# Refining a nanobody against a cyanobacterial DUF952 protein

The target is a DUF952 domain-containing protein from Cyanophyceae, and the sequence used may be just one domain of it. Its binding site combines helical patches with nearby strands and loops, presenting aromatic and charged side chains.

Target sequence: MLFHIVESTNWAAAKERGMYEPDSLAAEGFIHLSKEQQVSGTVERFYKGRSDLVILEIDPKLLQASLCYDQVPGHGVFPHLYGPLNLEAVVRVWTIDSFFDSLNQHK

Starting nanobody (VHH): QVQLQESGGGLVQAGGSLRLSCAKSGRDSSTFNMGWFRQAPGKEREFVAAIILIGDRKNYADSVKGRFTILRDKGMNTAYLQMNSLEPEDTAVYYCAAVEPPASFSENHAFWGQGTQVTVSS

The predicted pose of the binder on its target:
């Protein structure tokens, strides 16, 4: 499974539109995704202390846009989605706390 | 710490050209995407152009394609925006932005310059 961190209001707007197209897609040409083991680092580095976020759990087999794994200098290999995220690929939505609670339950 | 300084703005007649520069200091620029955004009075800030490390790609807003070119020097510390065939609708404050992946330009950890005014007279 792949993951994406997003503001809860932006996710709600995407559900109303029927497609997720963040503004950064135009600027960067892709949506940043995370592997499961990359989520904690991404939250700590960029989203620490935020309570207005959700984590999208994404089944890569259901993605319509092209998925590539790109080397990010200094940070390793990350999944990048080159196009909009079709909502059928989002199989679960987590709060930050519920995501990390779930990881602790599997130890 | 990362700092960005824009320069090259000014007043130009419609059909004219300007080149904006953005000098980045601080951390190694080879790990940063760089881009240009603009904000006209009473409007939200909008994307103009970006140069993306992954794939060495250049992206443009539809409104500027064919007229604007983003460039970056070999040292990676300076980005340029060549603006040709300027129109009055291009009048705005132009902001340089830099972001280290996996962060994106819309996130709180992008670095922004203070802006340079571009005014296109009819």
């Amino acid at each position: 499974m792949l993951f994406h961190i997003v503001e809860s209001t932006n996710w709600a707007a995407a559900k109303e539109r029927g497609m997720y197209e963040p503004d950064s897609l135009a600027a960067e040409g892709f949506i940043h995704l995370s592997k499961e083991q990359q989520v904690s680092g991404t939250v700590e580095r960029f989203y620490k202390g935020r309570s207005d976020l959700v984590i999208l759990e994404i089944d890569p087999k259901l993605l319509q846009a092209s998925l590539c794994y790109d080397q990010v200098p200094g940070h390793g290999v990350f999944p990048h989605l080159y196009g909009p995220l079709n909502l059928e690929a989002v199989v679960r939505v987590w709060t930050i706390d519920s995501f990390f609670d779930s990881l602790n339950q599997h130890k | 710490q990362v700092q960005l300084q824009e320069s090259g703005g000014g007043l130009v007649q419609a059909g004219g050209s300007l080149r904006l520069s953005c000098a980045k200091s601080g951390r190694d620029s080879s790990t940063f995407n760089m881009g240009w955004f603009r904000q006209a009075p009473g409007k939200e800030r909008e994307f103009v152009a970006a140069i993306i490390l992954i794939g060495d790609r250049k992206n443009y807003a539809d409104s500027v394609k064919g007229r604007f070119t983003i460039l970056r020097d070999k040292g990676m510390n300076t980005a340029y925006l060549q603006m040709n065939s300027l129109e009055p609708e291009d009048t705005a404050v132009y902001y340089c932005a830099a972001v280290e992946p996996p962060a994106s330009f819309s996130e709180n950890h992008a670095f922004w310059g203070q802006g340079t005014q571009v005014t296109v007279s009819s």

Numbering is sequential along each chain, with no antibody scheme. All structures and binding effects here are computed predictions, not measurements.

Initially, the nanobody's framework and CDR2 meet target Ala26, Ala27 and Glu28, while CDR3 also reaches target Phe46, Tyr47, His75 and Phe78. Each trial mutates the parent sequence, meaning the best nanobody so far, and is compared with it.

## 1. Positions 52, 54, 100 and 104

Together, p.Ile52Gln, p.Ile54Phe, p.Glu100Ser and p.Ser104Gly rank worse and are dropped. In the parent, CDR2's Ile52 packs against target Glu28, while the other mutated residues only graze the target. The variant cannot be placed reliably, so contacts offer no explanation.

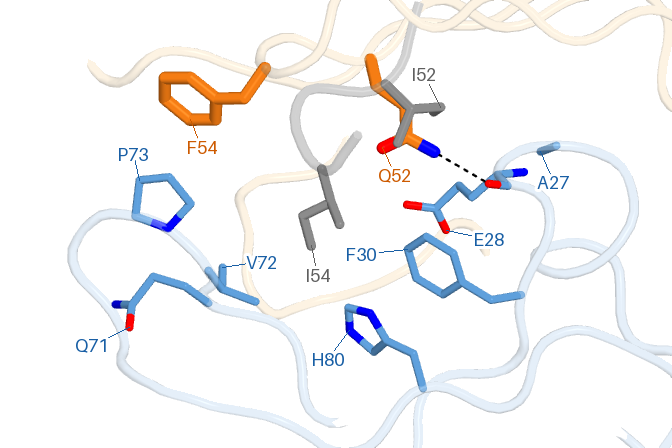
The mutations p.Ile52Gln and p.Ile54Phe near target Glu28, Phe30 and Val72, with old side chains gray, new ones orange and target residues blue. Throughout, dashed lines are the polar contacts of just the one model drawn; the description keeps to bonds found in a majority of the models.

## 2. Position 102

With p.Pro102Leu in CDR3, the design ranks far better and becomes the parent sequence. Proline rests against target Phe46, His75 and Phe78. Leucine keeps these partners, adds target Val72, and hydrogen-bonds through its backbone to target His32. Its loop neighbours Glu100, Pro101 and Ala103 also gain contacts. A longer, more flexible side chain probably fits this largely aromatic pocket more fully.

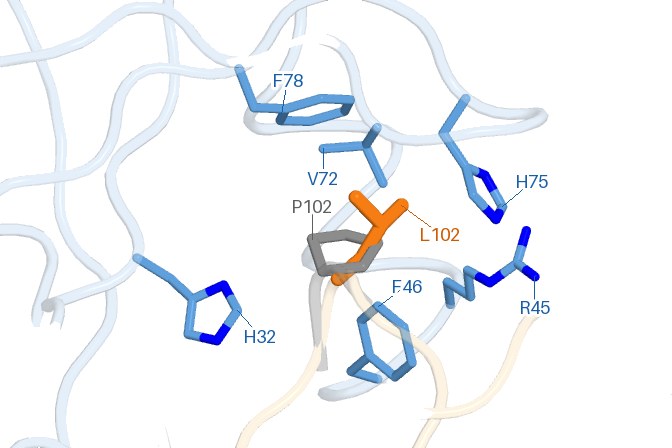
The p.Pro102Leu mutation with target His32, Phe46, Val72, His75 and Phe78.

## 3. Positions 54, 102, 104 and 105

Combining p.Ile54Leu, p.Leu102Ile, p.Ser104Met and p.Phe105Met ranks far worse, so the parent stays. Positions 54 and 105 keep their partners. Ile102 still occupies the pocket but loses the backbone bond to target His32, and Met104 trades serine's hydrogen bond to target Glu28 for packing against target Ser24 and His32. Either change could contribute, but neither is tested alone.

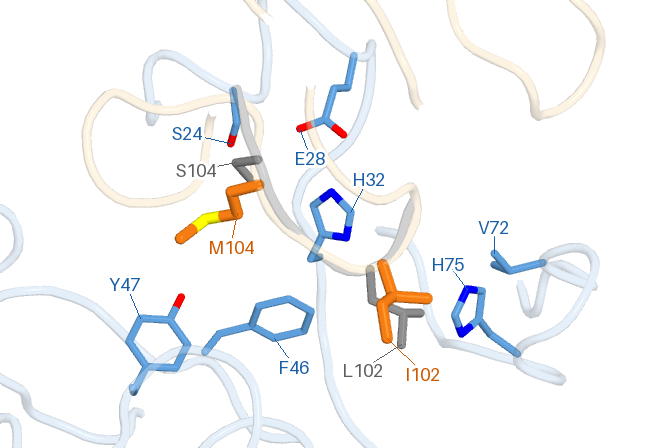
The mutations p.Leu102Ile and p.Ser104Met among target Ser24, Glu28, His32 and Phe46.

## 4. Position 100

The p.Glu100Asp variant ranks better and is carried forward. Both acids form a salt bridge with target Arg45 and lie against target Phe46. Elsewhere, nanobody Asn59 gains a hydrogen bond to the backbone of target Glu28. The shorter acid may hold CDR3 in a better position, although the unchanged local contacts do not show why.

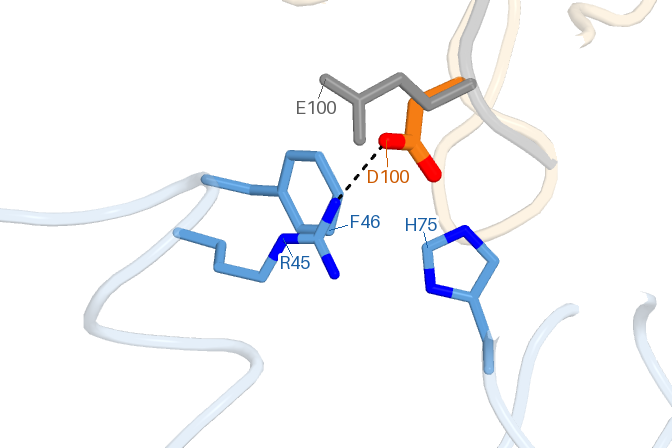
The p.Glu100Asp mutation beside target Arg45, Phe46 and His75.

## 5. Position 104

Introducing p.Ser104Phe makes the design rank far worse, and serine is retained. Its hydroxyl bonds to target Ser24 and Glu28, whereas the phenyl ring just packs against target Ser24 and His32. Nanobody Ala50 also loses touch with target Ala27, suggesting that the ring is too bulky for this polar spot.

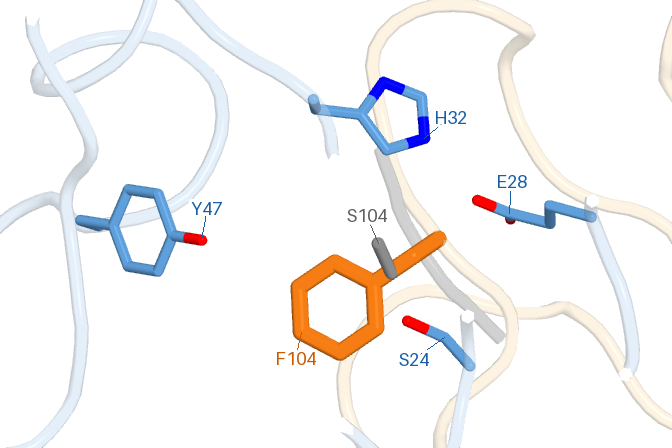
The p.Ser104Phe mutation with target Ser24, Glu28 and His32.

## 6. Position 52

In CDR2, p.Ile52Phe ranks far worse and is discarded. Either residue packs against target Glu28, but the surroundings change. Nanobody Arg57 and Asn59 gain hydrogen bonds to the target backbone, while nanobody Phe47, Ala50 and Arg57 lose packing on target Ala26, Ala27 and Tyr82, respectively. The larger ring plausibly pries apart a close fit.

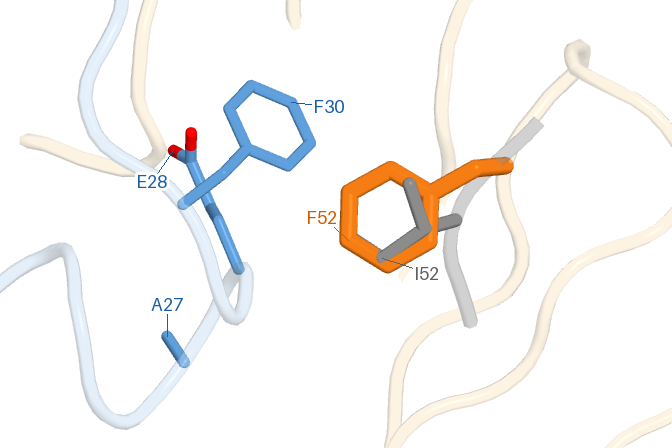
The p.Ile52Phe mutation near target Ala27, Glu28 and Phe30.

## 7. Positions 104, 107, 108 and 109

The CDR3 set p.Ser104Gly, p.Glu107Arg, p.Asn108Ile and p.His109Thr ranks better, giving a new parent sequence. Arg107 replaces a hydrogen bond to target Tyr47 with a salt bridge to target Glu7, despite approaching the like-charged target Arg50. Ile108 packs against all of these residues, where asparagine had no stable contact. Thr109 keeps target Tyr47 but gives up histidine's contacts with target Phe46.

Gly104 forfeits serine's hydrogen bonds, yet neighbouring Phe105 gains a backbone-to-backbone bond with target Ser24. Framework Phe37 reaches target Asp23, and CDR2 loses some packing while gaining a hydrogen bond. The benefit belongs to the set as a whole.

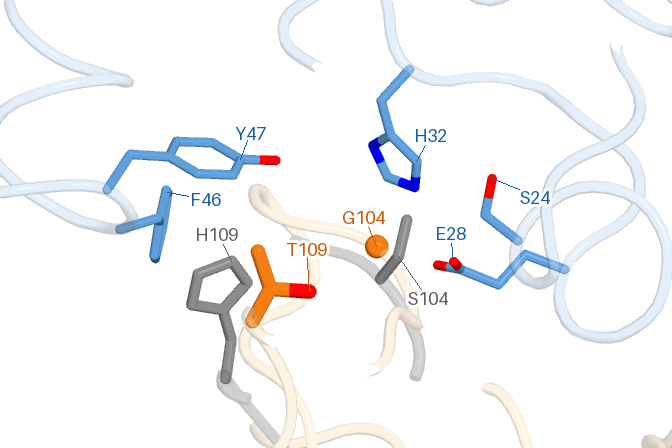
The mutations p.Ser104Gly and p.His109Thr with target Ser24, Glu28, His32, Phe46 and Tyr47.

## 8. Position 108

Placing an acid here with p.Ile108Asp ranks far worse, so isoleucine stays. Aspartate forms a salt bridge with target Arg50 but gives up packing on target Tyr47 and sits near the negative target Glu7. Nanobody Arg107 loses its bridge to that glutamate. Repulsion and disruption of the neighbouring pair probably outweigh the new attraction.

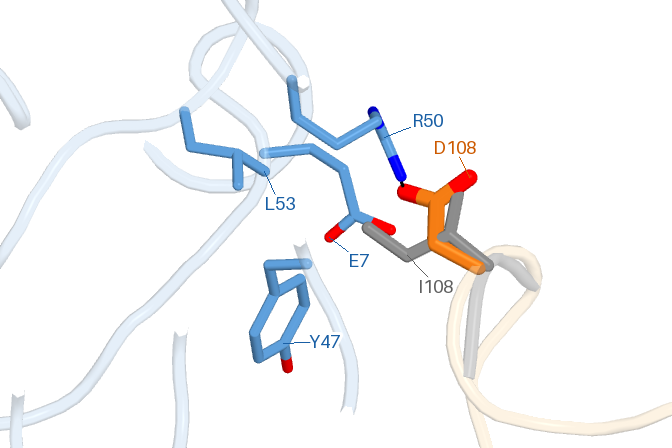
The p.Ile108Asp mutation among target Glu7, Tyr47 and Arg50.

## 9. Position 57

The p.Arg57Tyr variant ranks about level with the parent, which is kept. Tyrosine preserves arginine's hydrogen bond to the backbone of target Glu28 and adds packing against that residue. This CDR2 position apparently does not need a positive charge.

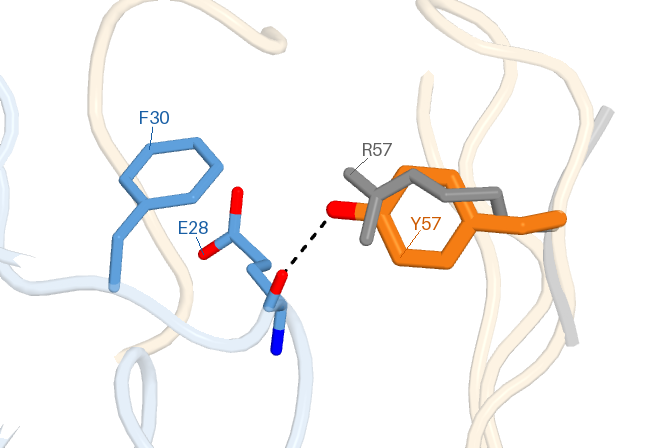
The p.Arg57Tyr mutation beside target Glu28 and Phe30.

## 10. Position 102

After p.Leu102Glu the ranking is essentially unchanged, and leucine remains. Glutamate loses target Val72 but keeps the aromatic packing and the backbone bond to target His32. It also forms a salt bridge with target Arg45 and a hydrogen bond with target His75. These polar partners may offset the cost of bringing a charge into the pocket.

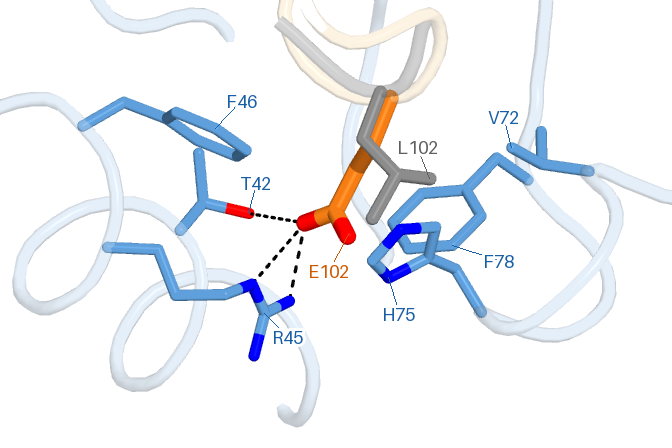
The p.Leu102Glu mutation with target Arg45, Phe46, Val72, His75 and Phe78.

## 11. Position 59

With p.Asn59Asp, the design ranks worse and is set aside. Aspartate still touches target Ala27 but loses asparagine's hydrogen bond to its backbone, likely because a carboxylate cannot donate to a carbonyl. A new salt bridge between nanobody Glu44 and target Arg17 does not compensate.

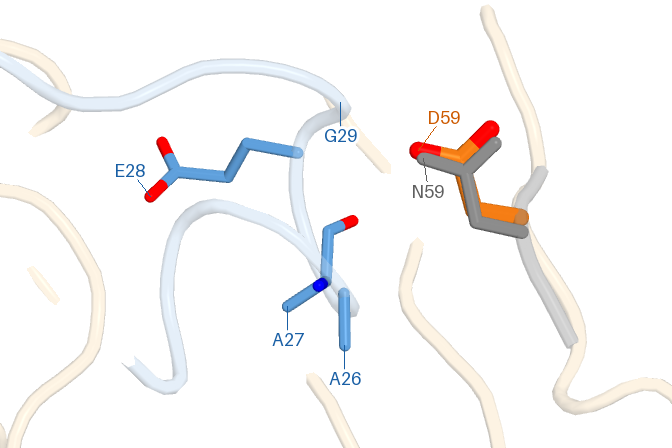
The p.Asn59Asp mutation near target Ala26, Ala27 and Glu28.

## 12. Position 108

The p.Ile108Glu mutation ranks far worse, leaving the parent in place. Glutamate retains isoleucine's packing on target Glu7 and Tyr47, but not on target Arg50. As with aspartate, a negative charge lies near target Glu7 and nanobody Arg107 loses its salt bridge. The shared pattern points to charge, more than length, as the problem.

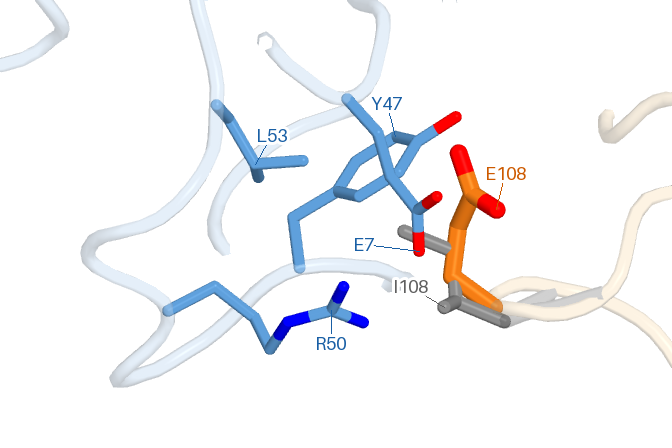
The p.Ile108Glu mutation among target Glu7, Tyr47 and Arg50.

## 13. Positions 100, 102, 104 and 107

A variant carrying p.Asp100Glu, p.Leu102Pro, p.Gly104Ser and p.Arg107Ser ranks far worse and is not adopted. Glu100 loses the salt bridge to target Arg45, and Ser107 offers target Glu7 only a hydrogen bond. Ser104 bonds to target Glu28, while Pro102 keeps leucine's partners, including target His32. The lost charge pairs may matter, but their effects cannot be separated from the other changes.

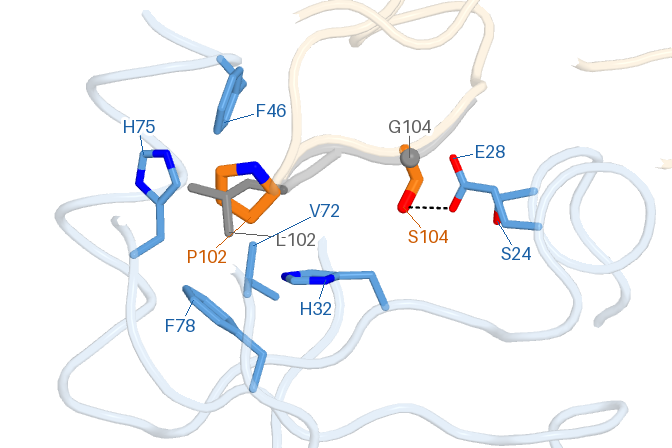
The mutations p.Leu102Pro and p.Gly104Ser with target Glu28, His32, Phe46 and Phe78.

## 14. Positions 100, 104, 108 and 110

Applied together, p.Asp100Glu, p.Gly104Ser, p.Ile108Asn and p.Ala110Leu rank far worse, and the parent stands. Glu100 keeps aspartate's contacts, Ser104 touches target His32, and position 110 still has no lasting partner. Asn108 hydrogen-bonds to target Glu7 but lacks isoleucine's packing on target Tyr47 and Arg50. Nanobody Phe37, Phe105 and Arg107 lose their links to target Asp23, Ser24 and Glu7, respectively, which may outweigh added CDR2 packing.

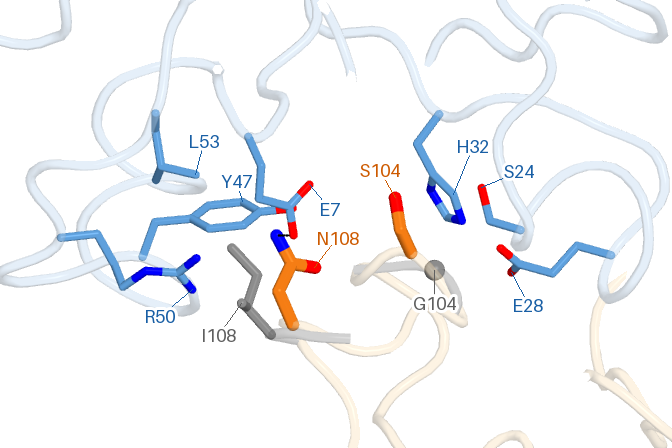
The mutations p.Ile108Asn and p.Gly104Ser with target Glu7, Ser24, His32, Tyr47 and Arg50.

## 15. Position 50

Enlarging this CDR2 residue with p.Ala50Met ranks far worse, so alanine is kept. Both side chains contact target Ala27. With methionine, nanobody Asn33 and Phe105 gain contacts, but Leu102 loses its backbone bond to target His32. The extra bulk probably shifts how CDR3 sits.

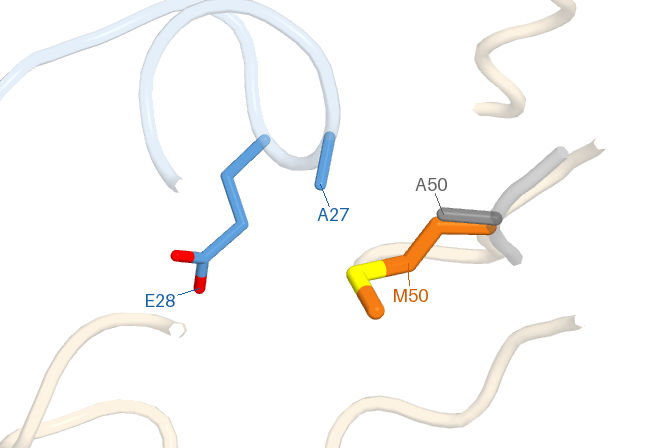
The p.Ala50Met mutation beside target Ala27 and Glu28.

## 16. Positions 100, 102, 103 and 104

The combination of p.Asp100Glu, p.Leu102Gly, p.Ala103Gly and p.Gly104Ser ranks far worse and is rejected. Glu100 still pairs with target Arg45, and Ser104 touches target His32. Both new glycines bond to that histidine through their backbones, but the packing supplied by Leu102 and Ala103 disappears. Nanobody Phe105 also loses its backbone bonds to target Ser24 and Glu28. An emptied pocket and a looser loop are plausible causes.

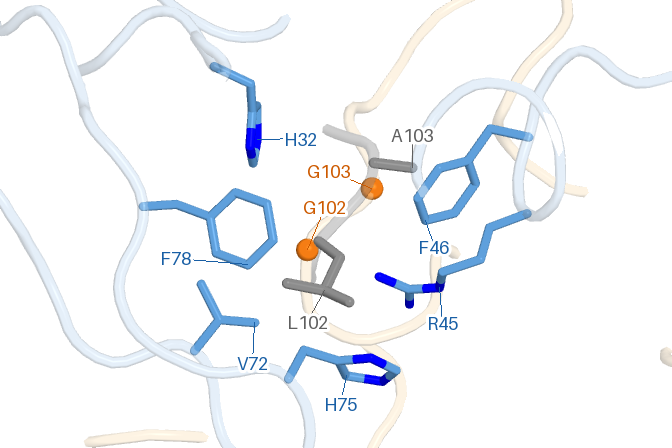
The mutations p.Leu102Gly and p.Ala103Gly with target His32, Phe46, Val72, His75 and Phe78.

## 17. Position 104

On its own, p.Gly104Thr ranks worse, and glycine stays. Like glycine, threonine only brushes target Ser24, Glu28 and His32. Nanobody Ala103 gains a backbone bond to target His32, but Phe105 loses its bond to target Ser24 and Phe37 leaves target Asp23. A branched side chain may hinder the loop's close approach.

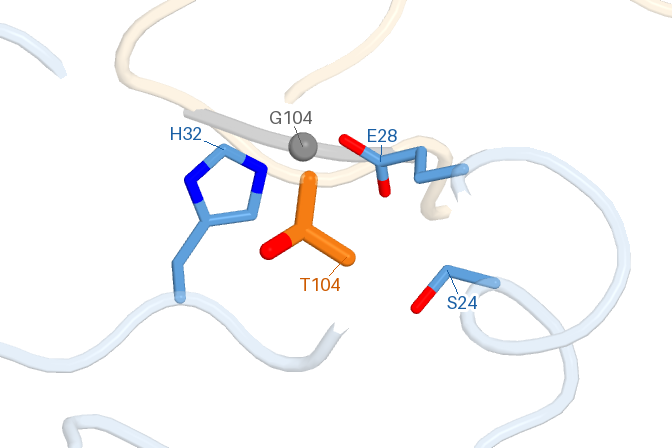
The p.Gly104Thr mutation near target Ser24, Glu28 and His32.

## The resulting design

The best design comes from trial 7 and carries p.Glu100Asp, p.Pro102Leu, p.Ser104Gly, p.Glu107Arg, p.Asn108Ile and p.His109Thr, all in CDR3. It ranks far better than the starting nanobody, and its interface is predicted with confidence.

Final sequence: QVQLQESGGGLVQAGGSLRLSCAKSGRDSSTFNMGWFRQAPGKEREFVAAIILIGDRKNYADSVKGRFTILRDKGMNTAYLQMNSLEPEDTAVYYCAAVDPLAGFSRITAFWGQGTQVTVSS

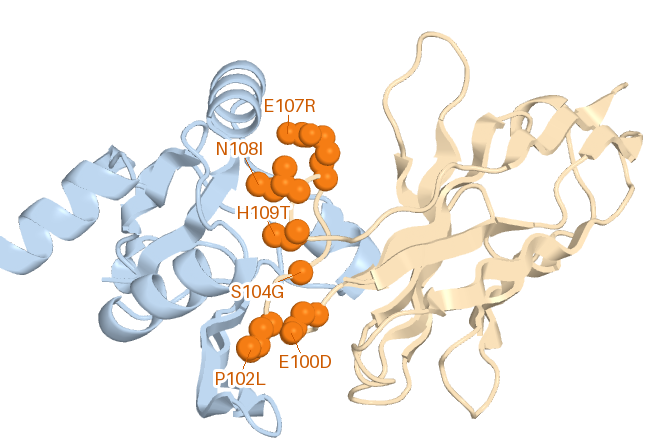
The whole final complex, with the target pale blue, the nanobody pale orange and side chains that differ from the start as orange spheres.

## What this target wants

The predictions favor filling the pocket of target Phe46, Val72, His75 and Phe78 from nanobody position 102. Leucine suits it, and glutamate does about as well, apparently by reaching polar partners. At position 100, aspartate is preferred to glutamate for pairing with target Arg45. Position 104 favors a very small residue, with glycine accompanying the backbone bond from nanobody Phe105 to target Ser24.

Around target Glu7, Tyr47 and Arg50, the favored arrangement is nanobody Arg107, a hydrophobic Ile108 and Thr109, although these arrived as a group. Against target Ala27 and Glu28, the predictions favor a small Ala50, an aliphatic Ile52, and hydrogen-bond donors in the nanobody: asparagine at 59 and arginine or tyrosine at 57.

For predicted binding, avoid extra bulk at nanobody positions 50, 52 and 104, aspartate at 59, and either acid at 108. A new contact is no assurance of improvement when it comes with the loss of neighbouring ones.